# Tuning a minibinder against a DUF1735 protein

The target is a DUF1735 domain-containing protein from Alistipes.

Target sequence: MIQKIGFILTVATALLLSSCKKDEPYDHPFVYVIQADDAAYAATSTVSTQATVVRTYNICLSSKELTENLVVDYSFTVGDGLKAGVDFERVTTGNQIVFVPGVYSMPIRIRWLPNAVDASKDNSVTIRIENTSLGFTIGFPGPDQLSRQHTIRKVNM

Starting binder: MSYVEEAREALRRIREDNTPEVWSRAIAAAVKLSRLLRSGEVPEEDREELAEIVEELKKEAGLR

Structure prediction before any mutation:
Amino acid sequence: MIQKIGFILTVATALLLSSCKKDEPYDHPFVYVIQADDAAYAATSTVSTQATVVRTYNICLSSKELTENLVVDYSFTVGDGLKAGVDFERVTTGNQIVFVPGVYSMPIRIRWLPNAVDASKDNSVTIRIENTSLGFTIGFPGPDQLSRQHTIRKVNM
Amino acid sequence: MSYVEEAREALRRIREDNTPEVWSRAIAAAVKLSRLLRSGEVPEEDREELAEIVEELKKEAGLR
Repeated sequence: MIQKIGFILTVATALLLSSCKKDEPYDHPFVYVIQADDAAYAATSTVSTQATVVRTYNICLSSKELTENLVVDYSFTVGDGLKAGVDFERVTTGNQIVFVPGVYSMPIRIRWLPNAVDASKDNSVTIRIENTSLGFTIGFPGPDQLSRQHTIRKVNM
Repeated sequence: MSYVEEAREALRRIREDNTPEVWSRAIAAAVKLSRLLRSGEVPEEDREELAEIVEELKKEAGLR
């Protein structure tokens, strides 16, 4: 049972009484990655070199409720200006996450560490979605596959 | 065309005919306009209305 009665009333007035499938949200599922709770869906973010901070990056699912588990493979790429154990530590390790039915967001957490960077180097980490077990669209629909990856730049500030 | 008009048009189209192409454009519009709202590039007088339409567009397109 859907607890979106207000939505149904908004959409349903004349059309849902005789309606077709267009009363439902689309059913072309996709996955994307953003910094947690970023309503602007930015493809990049920054983190300071000056303090220890844990940041959360979510792999998110936009779909109807799953009827089986969705396995998502991702890559974690470190630019040549950063070193694990010095500039950051992976709190979430490995390269795979699993969505069970009813779950729409899974966290990837990084602990950023205080250590200045060489601005002339690639001081970034990129989380990139590489595959889904059910063939879901990777990134926002469209030719650019926006937010199939998220890049974090560590900056001296 | 203003960003508000762009959002209204995308919302109208997905409500009329939710084809893969229309849906894809609706998602792209919602993301683009959300980024513009964050960056402060939307005229102040339009921000509240645009934000409301963008939230409706996300809902119609199934963007969580």

All structures and outcomes here are computed, and none was measured in an experiment.

## 1. What does Pro20Glu do in the binder's second helix?

Pro20Glu makes a better predicted binder. The proline only grazes the target's His28, whereas glutamate lies against its Tyr26. The longer side chain probably helps by reaching that aromatic ring. This mutant becomes the template.

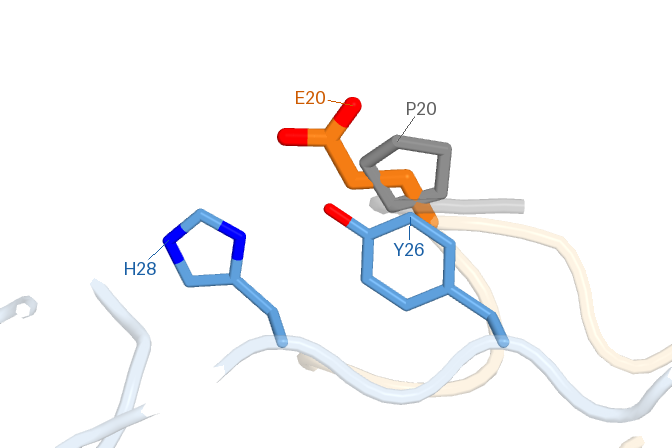
Pro20Glu beside the target's Tyr26 and His28, with the old side chain gray, the new one orange and target residues blue. Each close-up shows one of several predicted models, with close polar atoms joined by dashes; the text goes by what most predictions agree on, which may be fewer bonds.

## 2. How does Ser34Trp fare further along that helix?

The Ser34Trp mutant comes out far behind in the prediction. Serine sits against the target's Ala40 and Tyr41, and with tryptophan there the binder finds no reliable placement. A spot that fits so small a residue likely has no room for an indole ring.

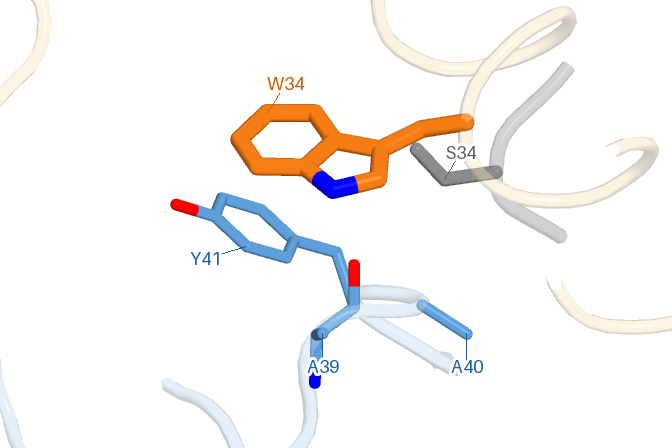
Ser34Trp with the target's Ala39, Ala40 and Tyr41.

## 3. What happens with Lys58Phe in the third helix?

Lys58Phe gives a much poorer predicted binder. The lysine rests on the target's Tyr41 and hydrogen-bonds to the backbone of its Ala39. Phenylalanine cannot donate that bond, which may be why the modelled complex becomes uncertain.

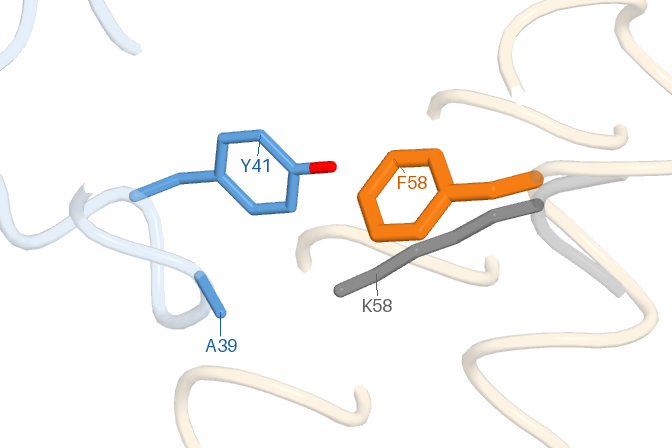
Lys58Phe laid onto the template's pose, near the target's Ala39 and Tyr41.

## 4. And with Lys58Pro?

Lys58Pro also falls far behind the template in the prediction, and no dependable complex emerges. Proline can disrupt a helix, but the simpler reading covers both swaps: neither supplies lysine's flexible chain along the target's Tyr41 or its amino group for Ala39.

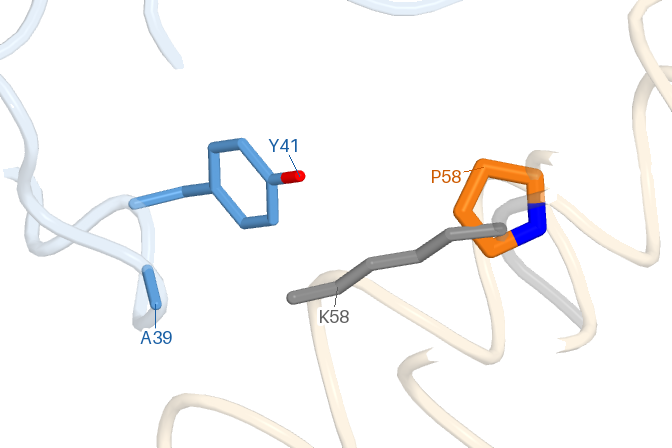
Lys58Pro overlaid on the template's pose, with the target's Ala39 and Tyr41.

## 5. What comes of Arg35Leu in the second helix?

With Arg35Leu, the design is a poorer predicted binder. Arginine hydrogen-bonds to the target's Ser147 and Tyr41 backbone while leaning on its Leu146. Leucine settles against the target's Ala40 and Ala42 instead, and this nonpolar contact apparently cannot repay the lost bonds.

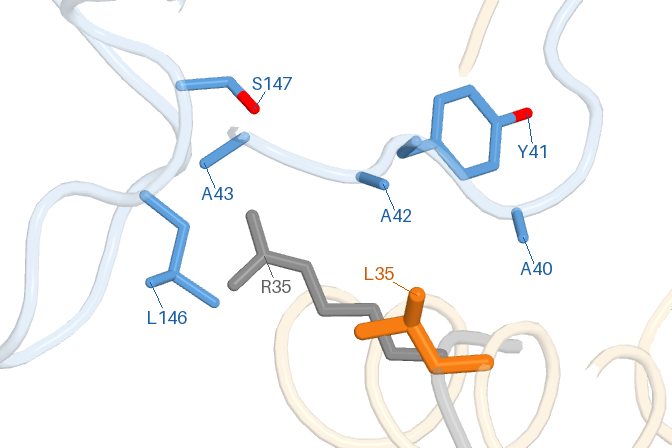
Arg35Leu among the target's Ala40, Tyr41, Ala42, Ala43, Leu146 and Ser147.

## 6. How does Leu63Gln play out in the binder's tail?

The prediction puts Leu63Gln well behind. Leucine nestles among the target's aromatic Phe30, Tyr41 and Phe140, but the glutamine mutant has no convincing binding position. A polar amide is probably a poor match for these greasy surroundings.

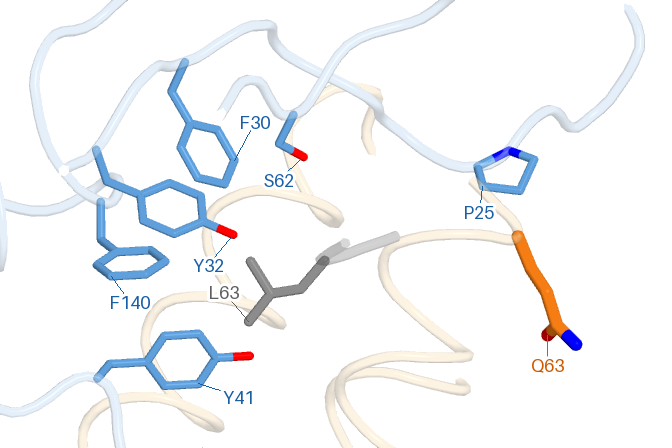
Leu63Gln placed on the template's pose, with target residues including Phe30, Tyr41 and Phe140.

## 7. What does Arg35Glu change?

Arg35Glu is a far poorer predicted binder, with no trustworthy docking arrangement. Glutamate is shorter than arginine and oppositely charged, and it cannot donate a hydrogen bond to the target's Tyr41 backbone. Losing that polar anchor likely contributes.

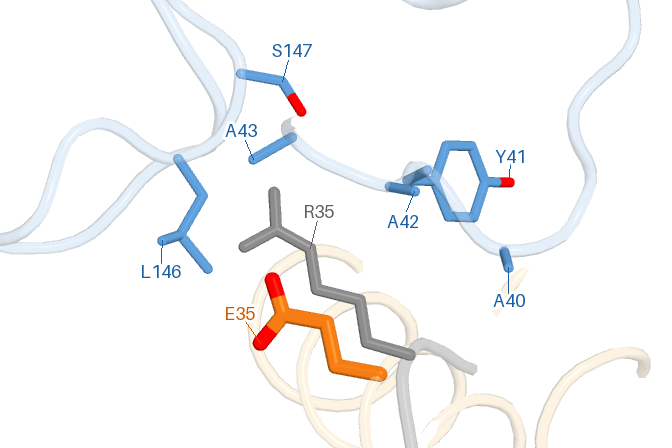
Arg35Glu superimposed on the template's pose, near the target's Tyr41, Leu146 and Ser147.

## 8. What about Arg35Trp?

Arg35Trp comes out a long way behind in the prediction. Tryptophan merely brushes the target's Ala40 and Ala42, without arginine's bonds to Tyr41 and Ser147. The rigid ring seems unable to go where the slender arginine does.

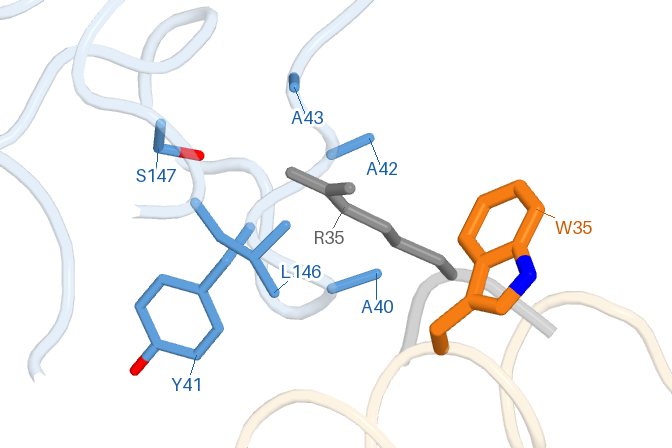
Arg35Trp with the target's Ala40, Tyr41, Ala42, Leu146 and Ser147.

## 9. Where does Ser24Trp leave the design?

Ser24Trp comes out ahead in the prediction. This serine in the second helix hardly reaches the target's Pro141, while tryptophan spreads across the loop of Pro141, Gly142 and Pro143. Aromatic rings stack well on prolines, and glycine leaves the backbone accessible, so the indole plausibly covers surface that was going unused. The swap joins Pro20Glu in the template.

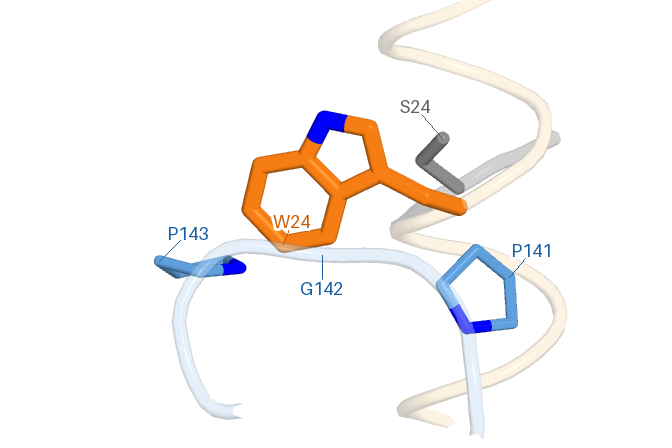
Ser24Trp next to the target's Pro141, Gly142 and Pro143.

## 10. What is the effect of Arg64Ile at the binder's C-terminus?

Arg64Ile yields a much better predicted binder. Arginine lies against the target's Tyr26, Ser62 and Tyr104, with backbone-involving hydrogen bonds to its Tyr32, Ser62 and Ser63. Isoleucine only skims the target's Tyr41. The binder's Leu63 also leaves the target's Phe30 and Tyr41, while its Arg35 picks up contact with Ala43.

These mostly lost contacts do not explain the gain, a reminder that a residue with many contacts is not necessarily helping. The template now carries this swap as well.

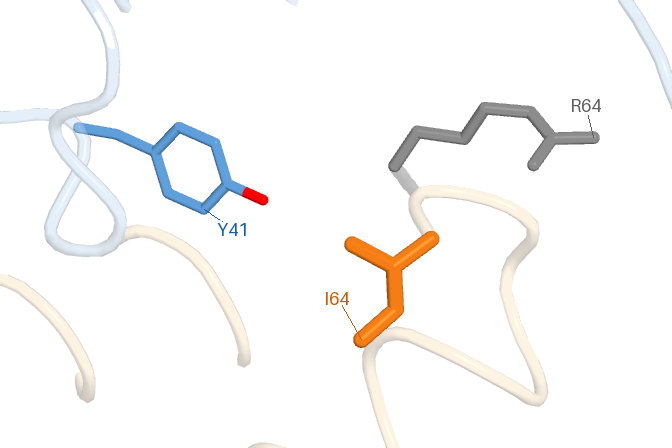
Arg64Ile near the target's Tyr41, with the old binder laid onto the new pose.

## 11. How does Val31Leu do in the middle of the second helix?

The Val31Leu mutant is a far poorer predicted binder. Leucine touches the same target residues as valine: Tyr41, Phe140 and Leu146. Nearby, though, the binder's Lys32 loses its salt bridge to the target's Asp144 and its contact with Leu146. The binder's Arg35 trades the target's Ala43 for Ala40, where it also bonds to the backbone. The slightly longer side chain may nudge its neighbours out of a close fit.

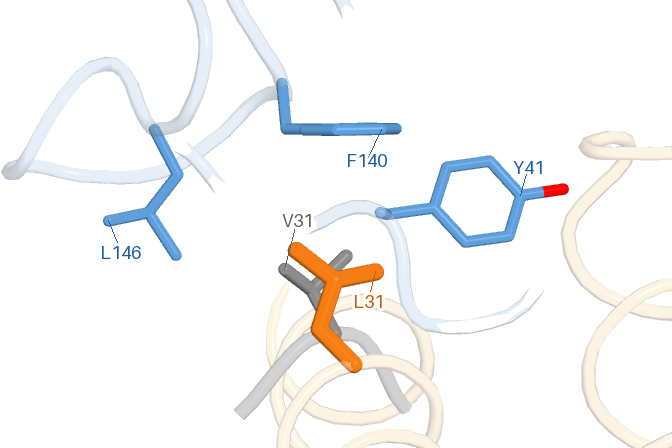
Val31Leu with the target's Tyr41, Phe140 and Leu146.

## 12. What does Ala61Leu do in the third helix?

Ala61Leu lands far behind in the prediction. Neither residue makes lasting contact with the target, yet the binder's Lys32 lets go of the target's Asp144 and Leu146, and its Arg35 parts from Ala43. The effect looks indirect, perhaps because the added bulk alters how the binder's helices fit together.

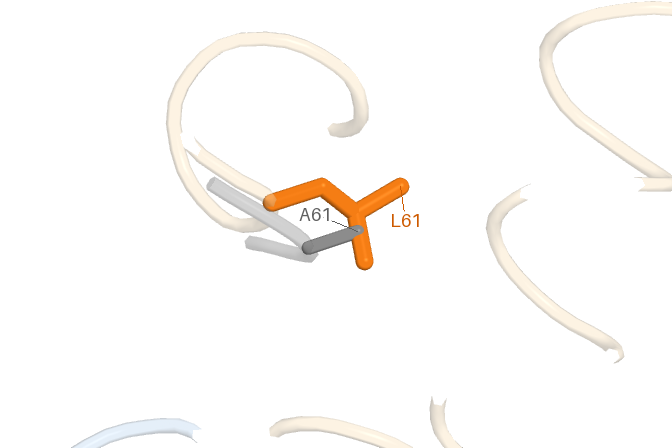
Ala61Leu, with no target residue close enough to draw.

## 13. And Ala30Leu in the second helix?

Ala30Leu is a much poorer predicted binder too. The alanine has no consistent target partner. With leucine the binder adopts a different pose, in which the new side chain just grazes the target's Val100. A small residue here may be needed to preserve the shape of the binding face.

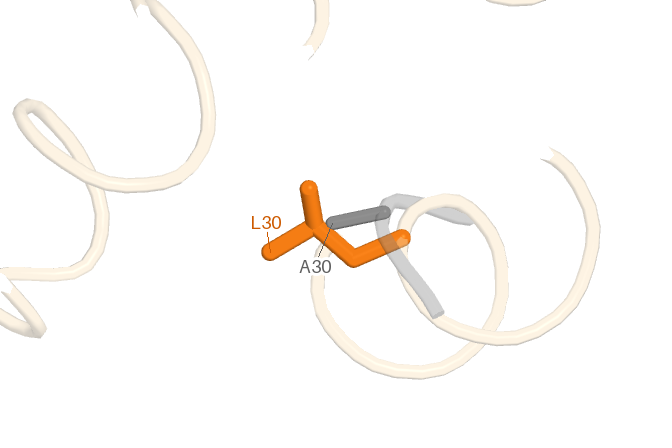
Ala30Leu, with the old binder laid onto the new pose and no target residue near enough to show.

## 14. How does Arg35Lys compare?

In the prediction, Arg35Lys trails the template by a wide margin. Arginine now touches the target's Tyr41 and Ala43 and still bonds to the Tyr41 backbone and Ser147, whereas lysine makes only glancing contact with Ala40. The binder shifts, and its Lys32 loses the target's Asp144 and Leu146. Positive charge alone appears insufficient without arginine's reach and its broad, hydrogen-bonding guanidinium group.

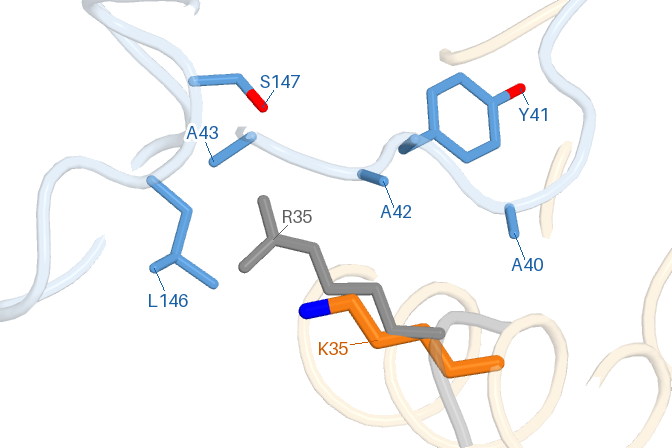
Arg35Lys amid the target's Ala40, Tyr41, Ala43, Leu146 and Ser147.

## 15. What follows from Glu16Val in the first helix?

Glu16Val comes out about level in the prediction. Glutamate only brushes the target's Lys21, and valine has no steady partner. Despite the opposite charges, that fringe contact seems to matter little. The template keeps Glu16.

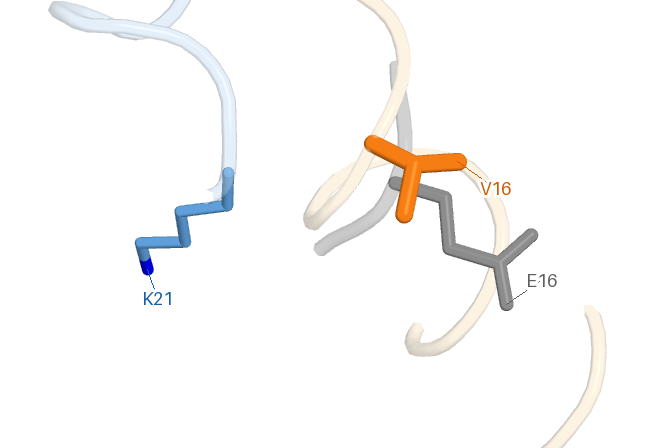
Glu16Val near the target's Lys21.

## 16. What does Arg35Met bring?

Arg35Met makes a far poorer predicted binder. Methionine rests on the target's Ala40 and Ala42 without arginine's hydrogen bonds. The binder's Val31 and Lys32 both leave the target's Leu146, and the salt bridge to Asp144 goes.

Elsewhere the binder gains backbone hydrogen bonds, from Ile14 to the target's Lys22 and from Gly62 to the target's Ser62, and its Leu63 regains Phe30. These evidently do not compensate. Like the other replacements for Arg35, methionine fails to link the target's Tyr41 and Ser147, the likely common problem.

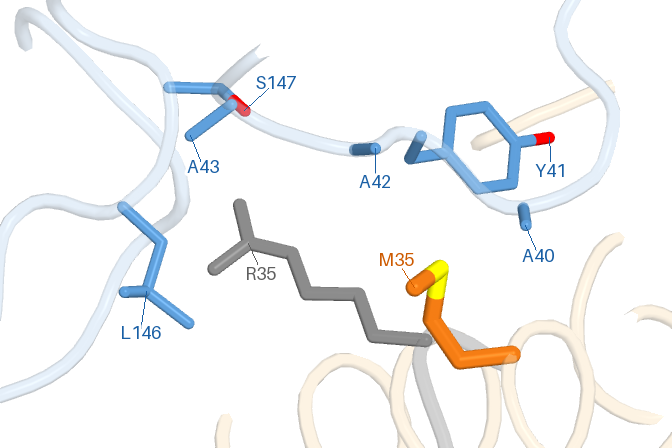
Arg35Met with the target's Ala40, Tyr41, Ala42, Leu146 and Ser147.

## What this target wants from a binder

The best design combines Pro20Glu, Ser24Trp and Arg64Ile. It is a far better predicted binder than the starting design, and its interface is modelled with confidence.

Final binder: MSYVEEAREALRRIREDNTEEVWWRAIAAAVKLSRLLRSGEVPEEDREELAEIVEELKKEAGLI

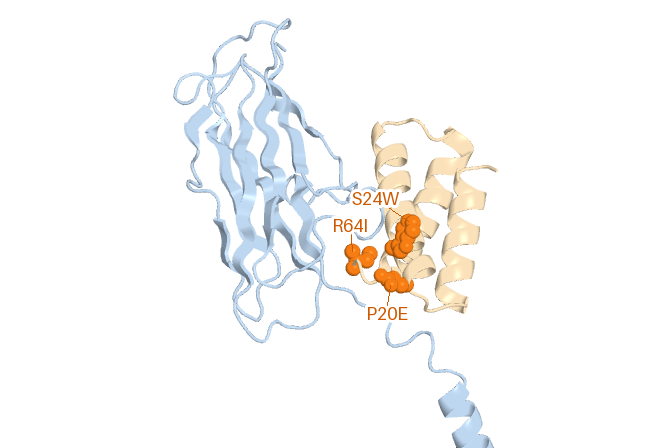
The final complex, with the target pale blue, the binder pale orange and the side chains that differ from the start as orange spheres.

The predictions favor a second helix with a hydrophobic face. The binder's Trp23, Ile27 and Val31 together cover the target's Tyr26, His28, Phe30, Tyr41, Phe140, Pro141 and Leu146, though of these binder positions only 31 was varied. Beside them, the preference is for glutamate at 20 against the target's Tyr26, and tryptophan at 24 over its Pro141 to Pro143 loop. In the tail, leucine at 63 is favored over glutamine and ends up on the target's Phe140, while isoleucine at 64 is favored over arginine for reasons that remain unclear.

Around that core, the predictions favor long, basic side chains. The binder's Arg35 bonds to the target's Tyr41 backbone and Ser147, and Lys58 to the Ala39 backbone, and both outperform every replacement tried. The binder's Lys32 and Arg38, never swapped, form salt bridges with the target's Asp144 and Asp38.

The predictions argue against replacing Arg35, even with lysine, and against added bulk at the binder's Ala30, Val31, Ser34 and Ala61. A larger side chain pays off in the models where it reaches uncovered target surface, while positions that already fit closely, or may shape the binder itself, are better left small.